Biochemist: The target is a DUF4440 domain-containing protein.

Target sequence: MSFQDETAAFFANYVDAFARRDADALSELWEPVGLFPSPGGNFAMPREAFRDHCVTLMDFYRQQGVVRPLGKLLSASELFPNVAQARMAYRMEGEAGALIAEWEHVYILRRSDRWRISLTIADGEMAAWTARGAQL

Starting minibinder sequence: SNLTPEEIMLKFSKEVKEMLPGMTLDEAVDLYKAYREKMNEKGYVSFDEFKKLAIDANGDLAKVSDEELQRAHLKFLFHFVGGI

Modelled complex:
């Protein structure tokens, strides 16, 4: 299986776990500690904390009318042996395929026994929700 | 972005002040700094922890609905973590 096929399968699993609201599955796709550079600083999040973060986001998505989270791998590159970069496009759909929000995030992944996310630049989501006028 | 980290904090704190009734700008800045300290310590701030921090900054927020506090908490989460 090519690197591109492996990376696409990884993020298909990631999106599917969100669609099933399986926060445990999502957290296992991350390293034990993940990094989140943000406007507030550069933070390290233990896997258990990320799980709780995902539960909060899933509740928010439901409140916004999201019934079908979708994702597409836009690009992936193995930058260093067992270290990769990926760009994902996300599309959150409501009933009847209505577009609710869409954004892009960048990820750094590392492979030990399997690929896991080490870091994300998750900057697109807040802007997307603000643009649609979500109550935040 | 043309904004310094302090300007980002002040802009965000002004928005939070508008979301939470009776909060002064100084109190919103105190809440921001307390939230950031918790993020540095443990990497996540739960809703229950956020509510405590908010009430510590302004005791009258004990009278605010959980729904309004949850909206403020989500704003902090997106600012400090940025999503999935």
């Amino acid at each position: 299986m090519s690197f591109q096929d492996e990376t696409a399968a990884f993020f298909a699993n990631y999106v599917d776990a969100f669609a099933r609201r399986d926060a445990d599955a999502l957290s296992e796709l991350w390293e034990p500690v993940g990094l989140f550079p943000s406007p507030g600083g550069n933070f390290a999040m233990p896997r258990e904390a990320f799980r709780d973060h995902c539960v909060t986001l899933m509740d928010f998505y439901r409140q916004q009318g999201v019934v079908r989270p979708l994702g597409k791998l836009l690009s992936a590159s193995e930058l260093f042996p067992n270290v990769a970069q990926a760009r994902m496009a996300y599309r959150m759909e409501g009933e009847a395929g209505a577009l609710i929000a869409e954004w892009e995030h960048v990820y750094i992944l590392r492979r030990s026994d399997r690929w896991r996310i080490s870091l994300t630049i998750a900057d697109g989501e807040m802007a997307a929700w603000t643009a649609r006028g979500a109550q935040l | 972005s043309n904004l310094t980290p302090e300007e980002i904090m002040l802009k965000f704190s002004k928005e939070v002040k508008e979301m939470l009734p009776g909060m002064t700008l100084d109190e919103a800045v105190d809440l921001y700094k307390a939230y950031r300290e918790k993020m540095n310590e443990k990497g996540y701030v739960s809703f229950d922890e956020f509510k405590k921090l908010a009430i510590d900054a302004n005791g009258d927020l004990a009278k605010v609905s959980d729904e309004e506090l949850q909206r403020a908490h989500l704003k902090f989460l997106f600012h400090f973590v940025g999503g999935i």

Structural biologist: The structures and the changes in binding are all computed predictions, and none has been checked by measurement.

Biochemist: The first round is F80->D. What does the phenylalanine touch, and what happens?

Structural biologist: Binder F80 rests against target G40 and F43, with a backbone hydrogen bond to target S38. Predicted affinity decreases sharply. Aspartate keeps the bond and the F43 contact but loses G40, and binder Y44 and L77 lose interactions with target T56. A charge is probably a poor substitute for a ring on this nonpolar surface. The starting design remains the parent sequence, on which the next mutation is made.

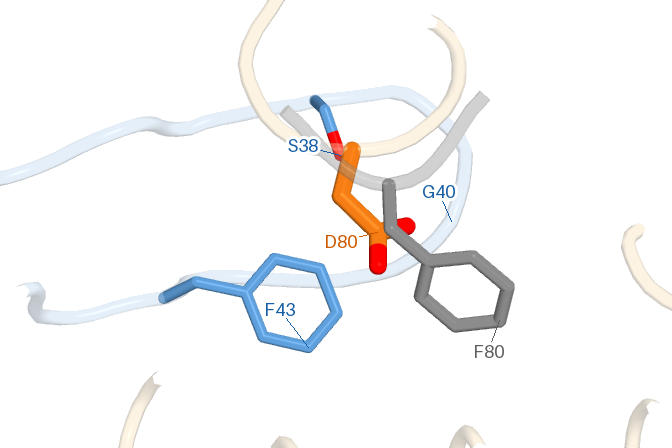
F80->D beside target S38, G40 and F43, with the old side chain gray, the new one orange and target residues blue. Only one of the repeated predictions is pictured each time, with dashes for its possible hydrogen bonds; the text counts only contacts that most of the models share.

Biochemist: What about H79->Y, next door in helix 5?

Structural biologist: The histidine lies against target P39. With tyrosine, the design is predicted to bind better. The larger ring keeps P39 and also reaches target G40 and M126, so it probably buries more surface. Y79 joins the parent sequence.

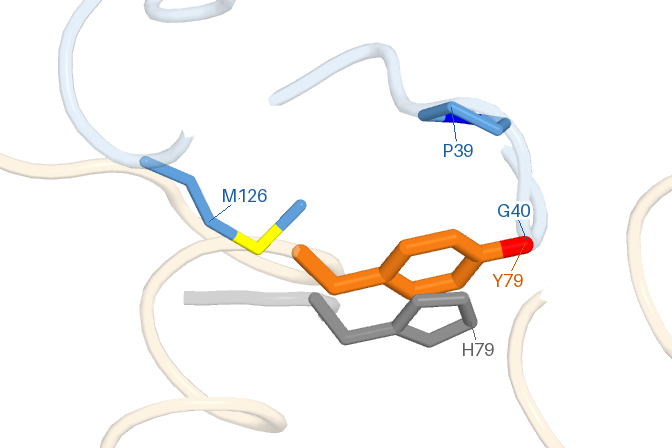
H79->Y with target P39, G40 and M126.

Biochemist: And V81->A, in the same helix?

Structural biologist: Valine sits against target F36, M45 and H53. Predicted affinity increases. Alanine only grazes those residues, but the backbone of binder G83 gains a hydrogen bond to target H53. A smaller side chain may let the binder's tail settle more comfortably. A81 is carried forward.

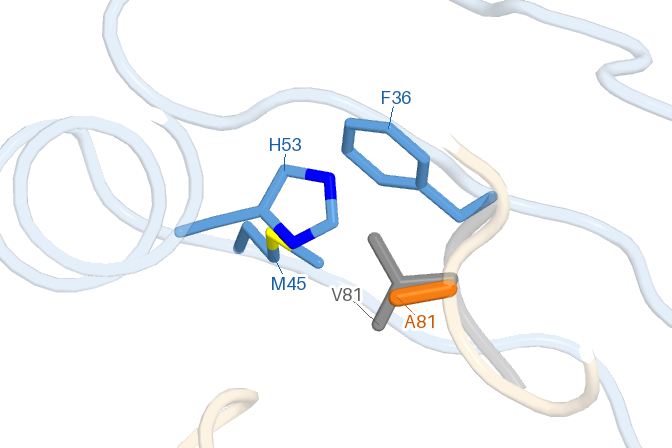
V81->A with target F36, M45 and H53.

Biochemist: How do M19->I, M39->F and G43->Y fare together?

Structural biologist: Binder M19 in helix 1 touches target L136, binder M39 in helix 2 touches target F43, and the loop glycine skims target A44, M45 and A49. The combination is predicted to bind much worse. I19 has no lasting contact, F39 adds target M45, and Y43 meets target P46, while binder R36 and N40 leave target F43. The added bulk may displace helix 2, though no single mutation can be blamed. None is kept.

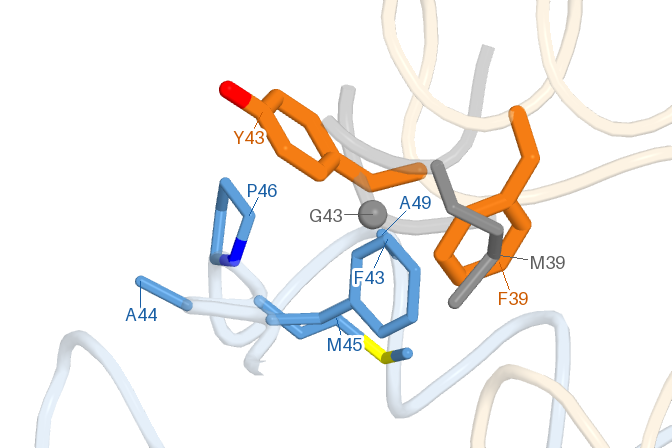
G43->Y and M39->F with target F43, A44, M45, P46 and A49.

Biochemist: The next round combines K75->I, F78->P and A81->R. What do they replace?

Structural biologist: All are in helix 5. Binder F78 nestles among target L57, F60, E125, M126, W129 and L136. Binder K75 brushes target M126 and L136, and A81 brushes target F36, M45 and H53. Predicted affinity decreases greatly, and the parent sequence stands. No reliable bound arrangement emerges, so there are no new contacts to read. Proline removes the ring and may distort the helix, and arginine may crowd position 81, but these effects cannot be separated.

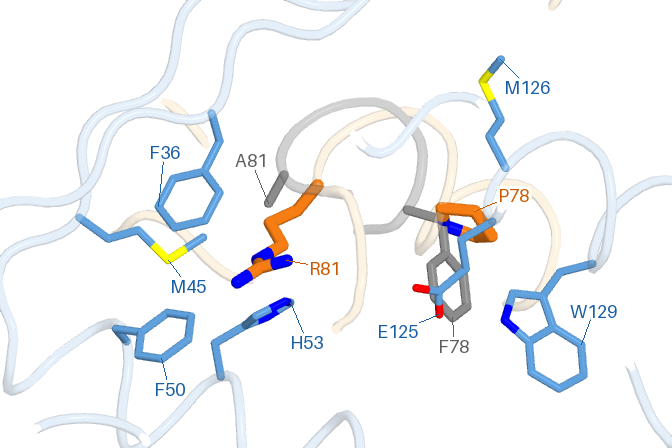
F78->P and A81->R with target F36, M45, F50, H53, E125, M126 and W129.

Biochemist: What about G43->Y with R71->L and L77->N?

Structural biologist: The glycine lies lightly against target A44, M45 and A49. In helix 5, binder R71 contacts target Q135, and L77 contacts target H53 and T56. This variant is predicted to bind far worse and is dropped. Y43 leans on target A44, while L71 and N77 make only glancing contacts. Binder R36 and N40 again come away from target F43, which suggests that the tyrosine shifts helix 2, although weaker helix 5 packing could matter too.

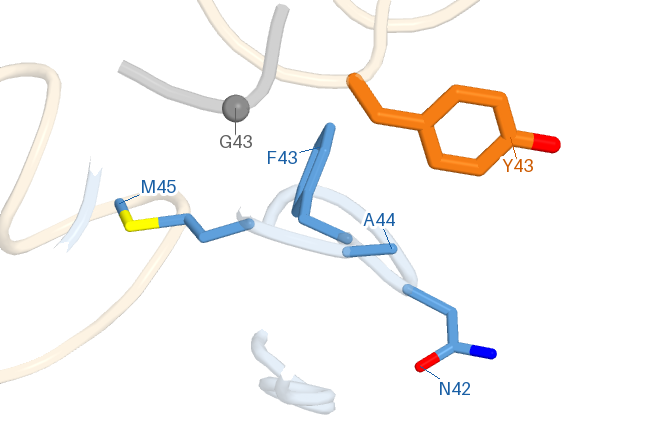
G43->Y with target N42, F43, A44 and M45.

Biochemist: What does A81->M do alone?

Structural biologist: Alanine is just within reach of target F36, M45 and H53. With methionine, predicted affinity decreases, even though it packs more fully against M45 and H53. Alanine is favored over both valine and methionine, so space here is probably tight, and extra contact may cost strain. A81 stays.

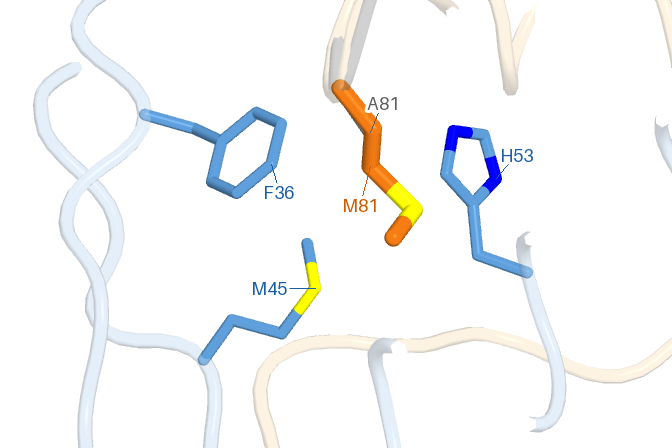
A81->M with target F36, M45 and H53.

Biochemist: And G83->R, in the binder's tail?

Structural biologist: The glycine's backbone hydrogen-bonds to target H53. The mutant is predicted to bind worse. Arginine keeps that bond and reaches target A122, but binder I84 loses its contact with target W103 and its backbone bond to target E125. Accommodating the long side chain seems to unsettle the neighboring residue, so glycine is retained.

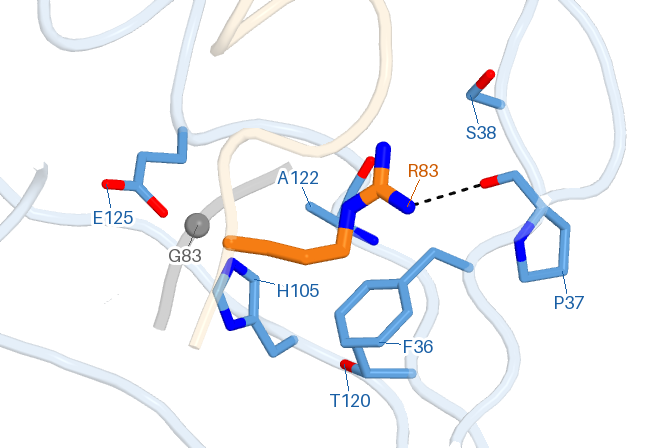
G83->R with target F36, P37, S38, H105, T120, A122 and E125.

Biochemist: What happens with N40->Q in helix 2?

Structural biologist: The asparagine touches target F43. Predicted affinity is essentially unchanged. Glutamine makes the same contact, so a longer amide apparently adds little. The parent sequence keeps N40.

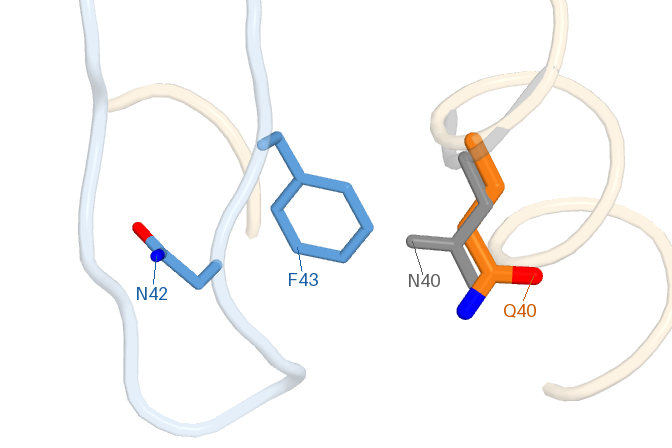
N40->Q with target N42 and F43.

Biochemist: How does F80->H compare with the parent sequence?

Structural biologist: Phenylalanine covers target G40 and F43 and bonds through its backbone to target S38. Predicted affinity decreases, so F80 stays. Histidine preserves all of these interactions. Elsewhere, binder R36 gains a hydrogen bond to the backbone of target G40, and binder F78 loses target L136. The contacts don't clearly explain the result, but a smaller, more polar ring may suit this patch less well.

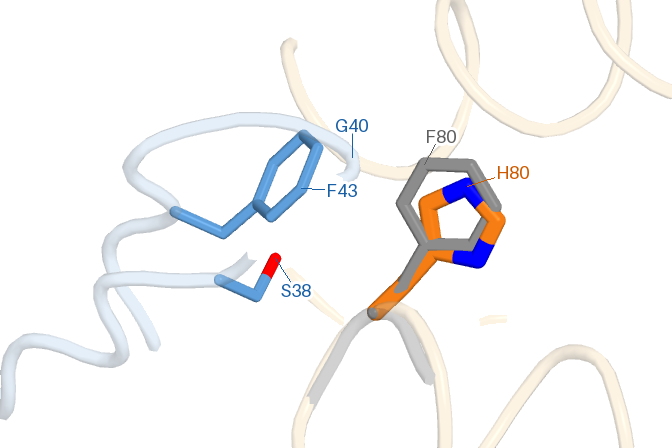
F80->H with target S38, G40 and F43.

Biochemist: Next come R36->P, R71->N and L77->I together. What is the result?

Structural biologist: Binder R36 in helix 2 touches target F43, R71 touches target Q135, and L77 touches target H53 and T56. This design is predicted to bind better. P36 and N71 keep the same partners, I77 keeps only T56, and binder G83 loses its bond to target H53. Those contacts don't account for the gain. Replacing flexible arginines might lower the cost of ordering the interface, but no mutation can take individual credit. All three enter the parent sequence.

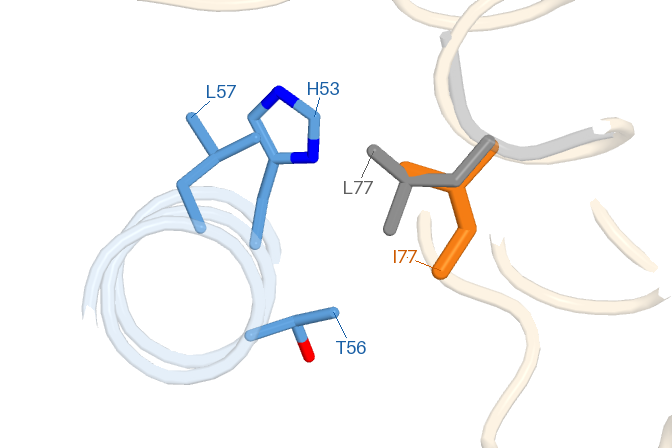
L77->I with target H53, T56 and L57.

Biochemist: What about F78->I?

Structural biologist: The ring spans target L57, F60, E125, M126, W129 and L136. Predicted affinity decreases. Isoleucine no longer reaches W129 or L136, though it holds the others. It is still hydrophobic, but probably too small to fill this broad site. F78 is kept.

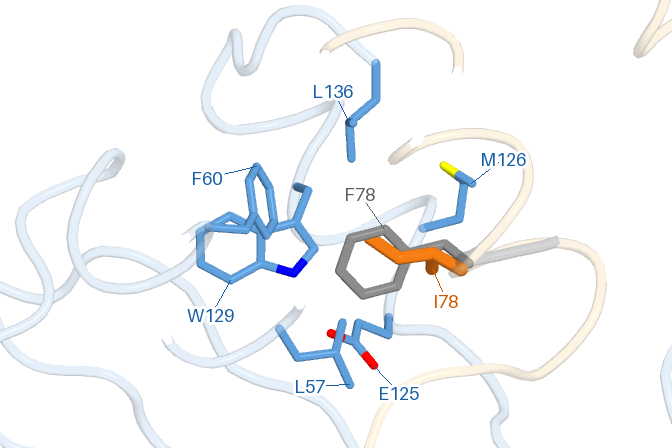
F78->I with target L57, F60, E125, M126, W129 and L136.

Biochemist: And G43->R by itself?

Structural biologist: In this parent sequence, the loop glycine grazes target A44, M45, P46 and A49. The mutant is predicted to bind much worse and is set aside. It cannot be placed on the target with confidence. Taken with the tyrosine combinations, this suggests that the loop has little room for a large side chain, or needs a backbone shape that glycine adopts easily.

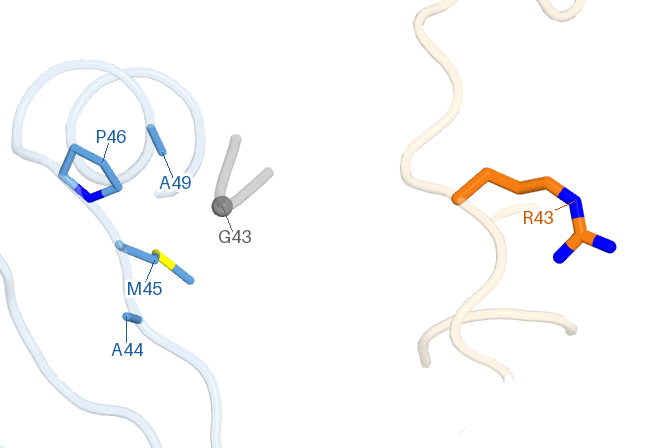
G43->R, laid onto the earlier design's pose, with target A44, M45, P46 and A49.

Biochemist: What does I84->K do at the binder's C terminus?

Structural biologist: Isoleucine sits among target Y14, F18, Y90 and W103, and its backbone hydrogen-bonds to target H105, Y107 and E125. There is a large decrease in predicted affinity. Lysine touches target F18 and F50 but loses the other three rings and the E125 bond. Burying a charge in this aromatic pocket is probably costly, and I84 remains.

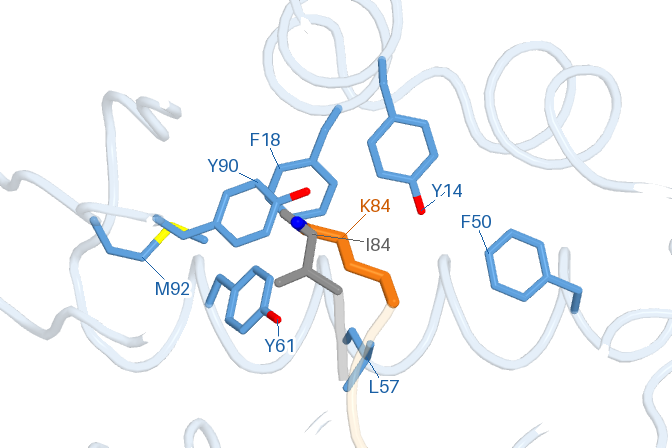
I84->K with target Y14, F18, F50, L57, Y61, Y90 and M92.

Biochemist: How does F80->S fare?

Structural biologist: The phenylalanine still lies over target G40 and F43, with its backbone bonded to target S38. Serine is predicted to bind worse and is not adopted. It retains S38 and F43 but loses G40, and the hydrogen bond to target H53 moves from binder G82 to G83. A small polar group probably cannot cover the surface that the ring does.

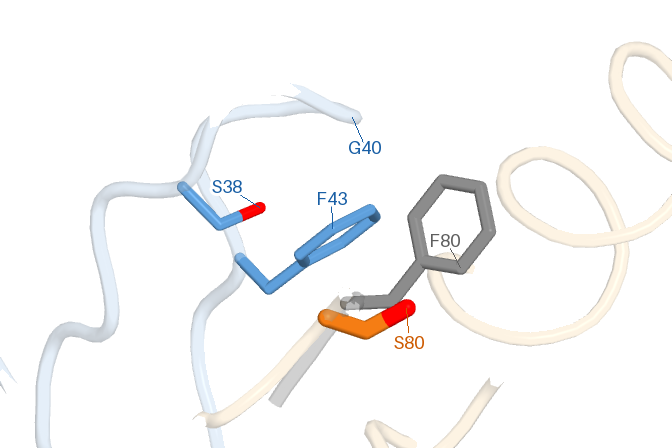
F80->S with target S38, G40 and F43.

Biochemist: And F80->Q?

Structural biologist: From the same contacts with target S38, G40 and F43, predicted affinity decreases steeply. Glutamine also loses G40, and a new backbone bond from binder I84 to target Y61 does not compensate. Every replacement keeps the S38 bond, so phenylalanine's advantage likely lies in its nonpolar ring. The contacts don't explain why glutamine costs more than serine. F80 stays.

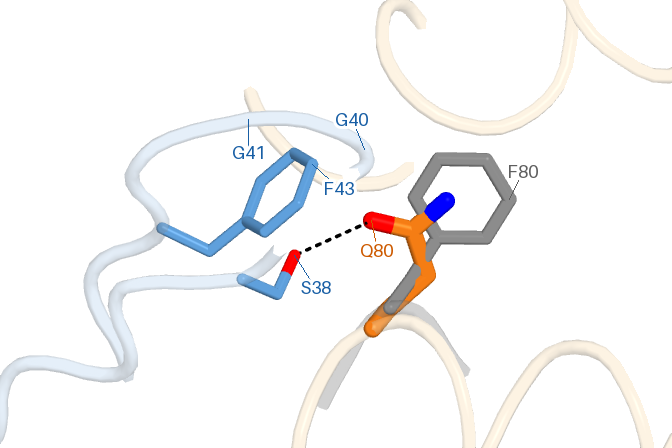
F80->Q with target S38, G40, G41 and F43.

Biochemist: What about a round with M19->I, N71->L and K75->M?

Structural biologist: Binder M19 contacts target L136, N71 contacts target Q135, and K75 contacts target M126 and L136. The variant is predicted to bind worse. I19 and L71 have no consistent partners, M75 only brushes M126, and binder F78 loses L136 as well. Binder I84 also shifts from target Y90 and W103 toward C54 and L57. A looser hold on the end of the target chain may be responsible, though the mutations aren't separated. None is carried forward.

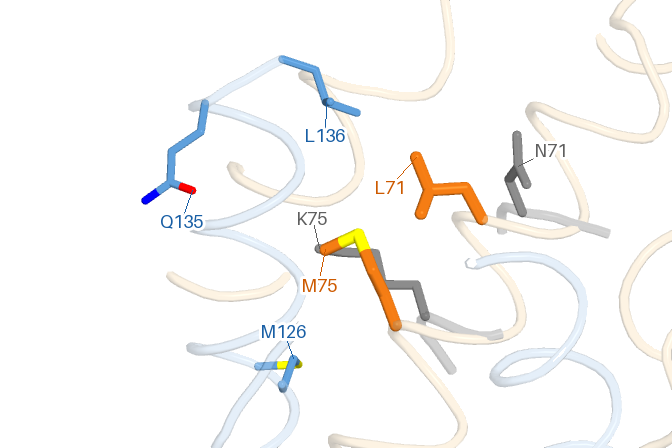
K75->M and N71->L with target M126, Q135 and L136.

Biochemist: Which design is best overall?

Structural biologist: The one carrying R36->P, R71->N, L77->I, H79->Y and V81->A. It is predicted to bind far better than the start, and its interface is modelled with confidence.

Final sequence: SNLTPEEIMLKFSKEVKEMLPGMTLDEAVDLYKAYPEKMNEKGYVSFDEFKKLAIDANGDLAKVSDEELQNAHLKFIFYFAGGI

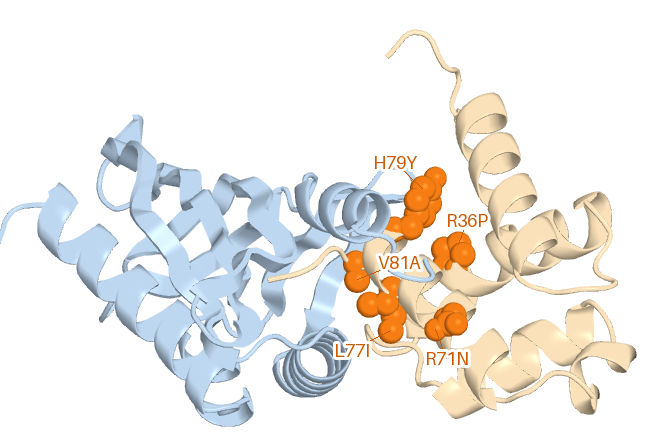
The whole final complex, with the target pale blue, the binder pale orange and side chains that differ from the start as orange spheres.

Biochemist: So what does this target want from a binder?

Structural biologist: The predictions favor an interface carried by helix 5 and the tail, with hydrophobic side chains matched to their sites. Binder F78 fills the broad patch around target F60 and W129, Y79 covers target P39 and G40, and F80 lies on target G40 and F43. Binder I84 occupies the aromatic pocket, anchored by backbone hydrogen bonds. Small residues are favored beside these anchors, with alanine at binder position 81 and glycine at 83, and also in the loop, with glycine at 43.

Around that core, binder P36, M39 and N40 meet target F43, binder Y44 and I77 meet target T56, and binder M19, N71 and K75 hold target Q135 and L136. P36, N71 and I77 are supported only as a set, and Y44 is never varied.

The predictions argue against polar or charged replacements at binder position 80, lysine at 84, a smaller side chain at 78, and bulk at 43, 81 or 83, even where that bulk adds a contact.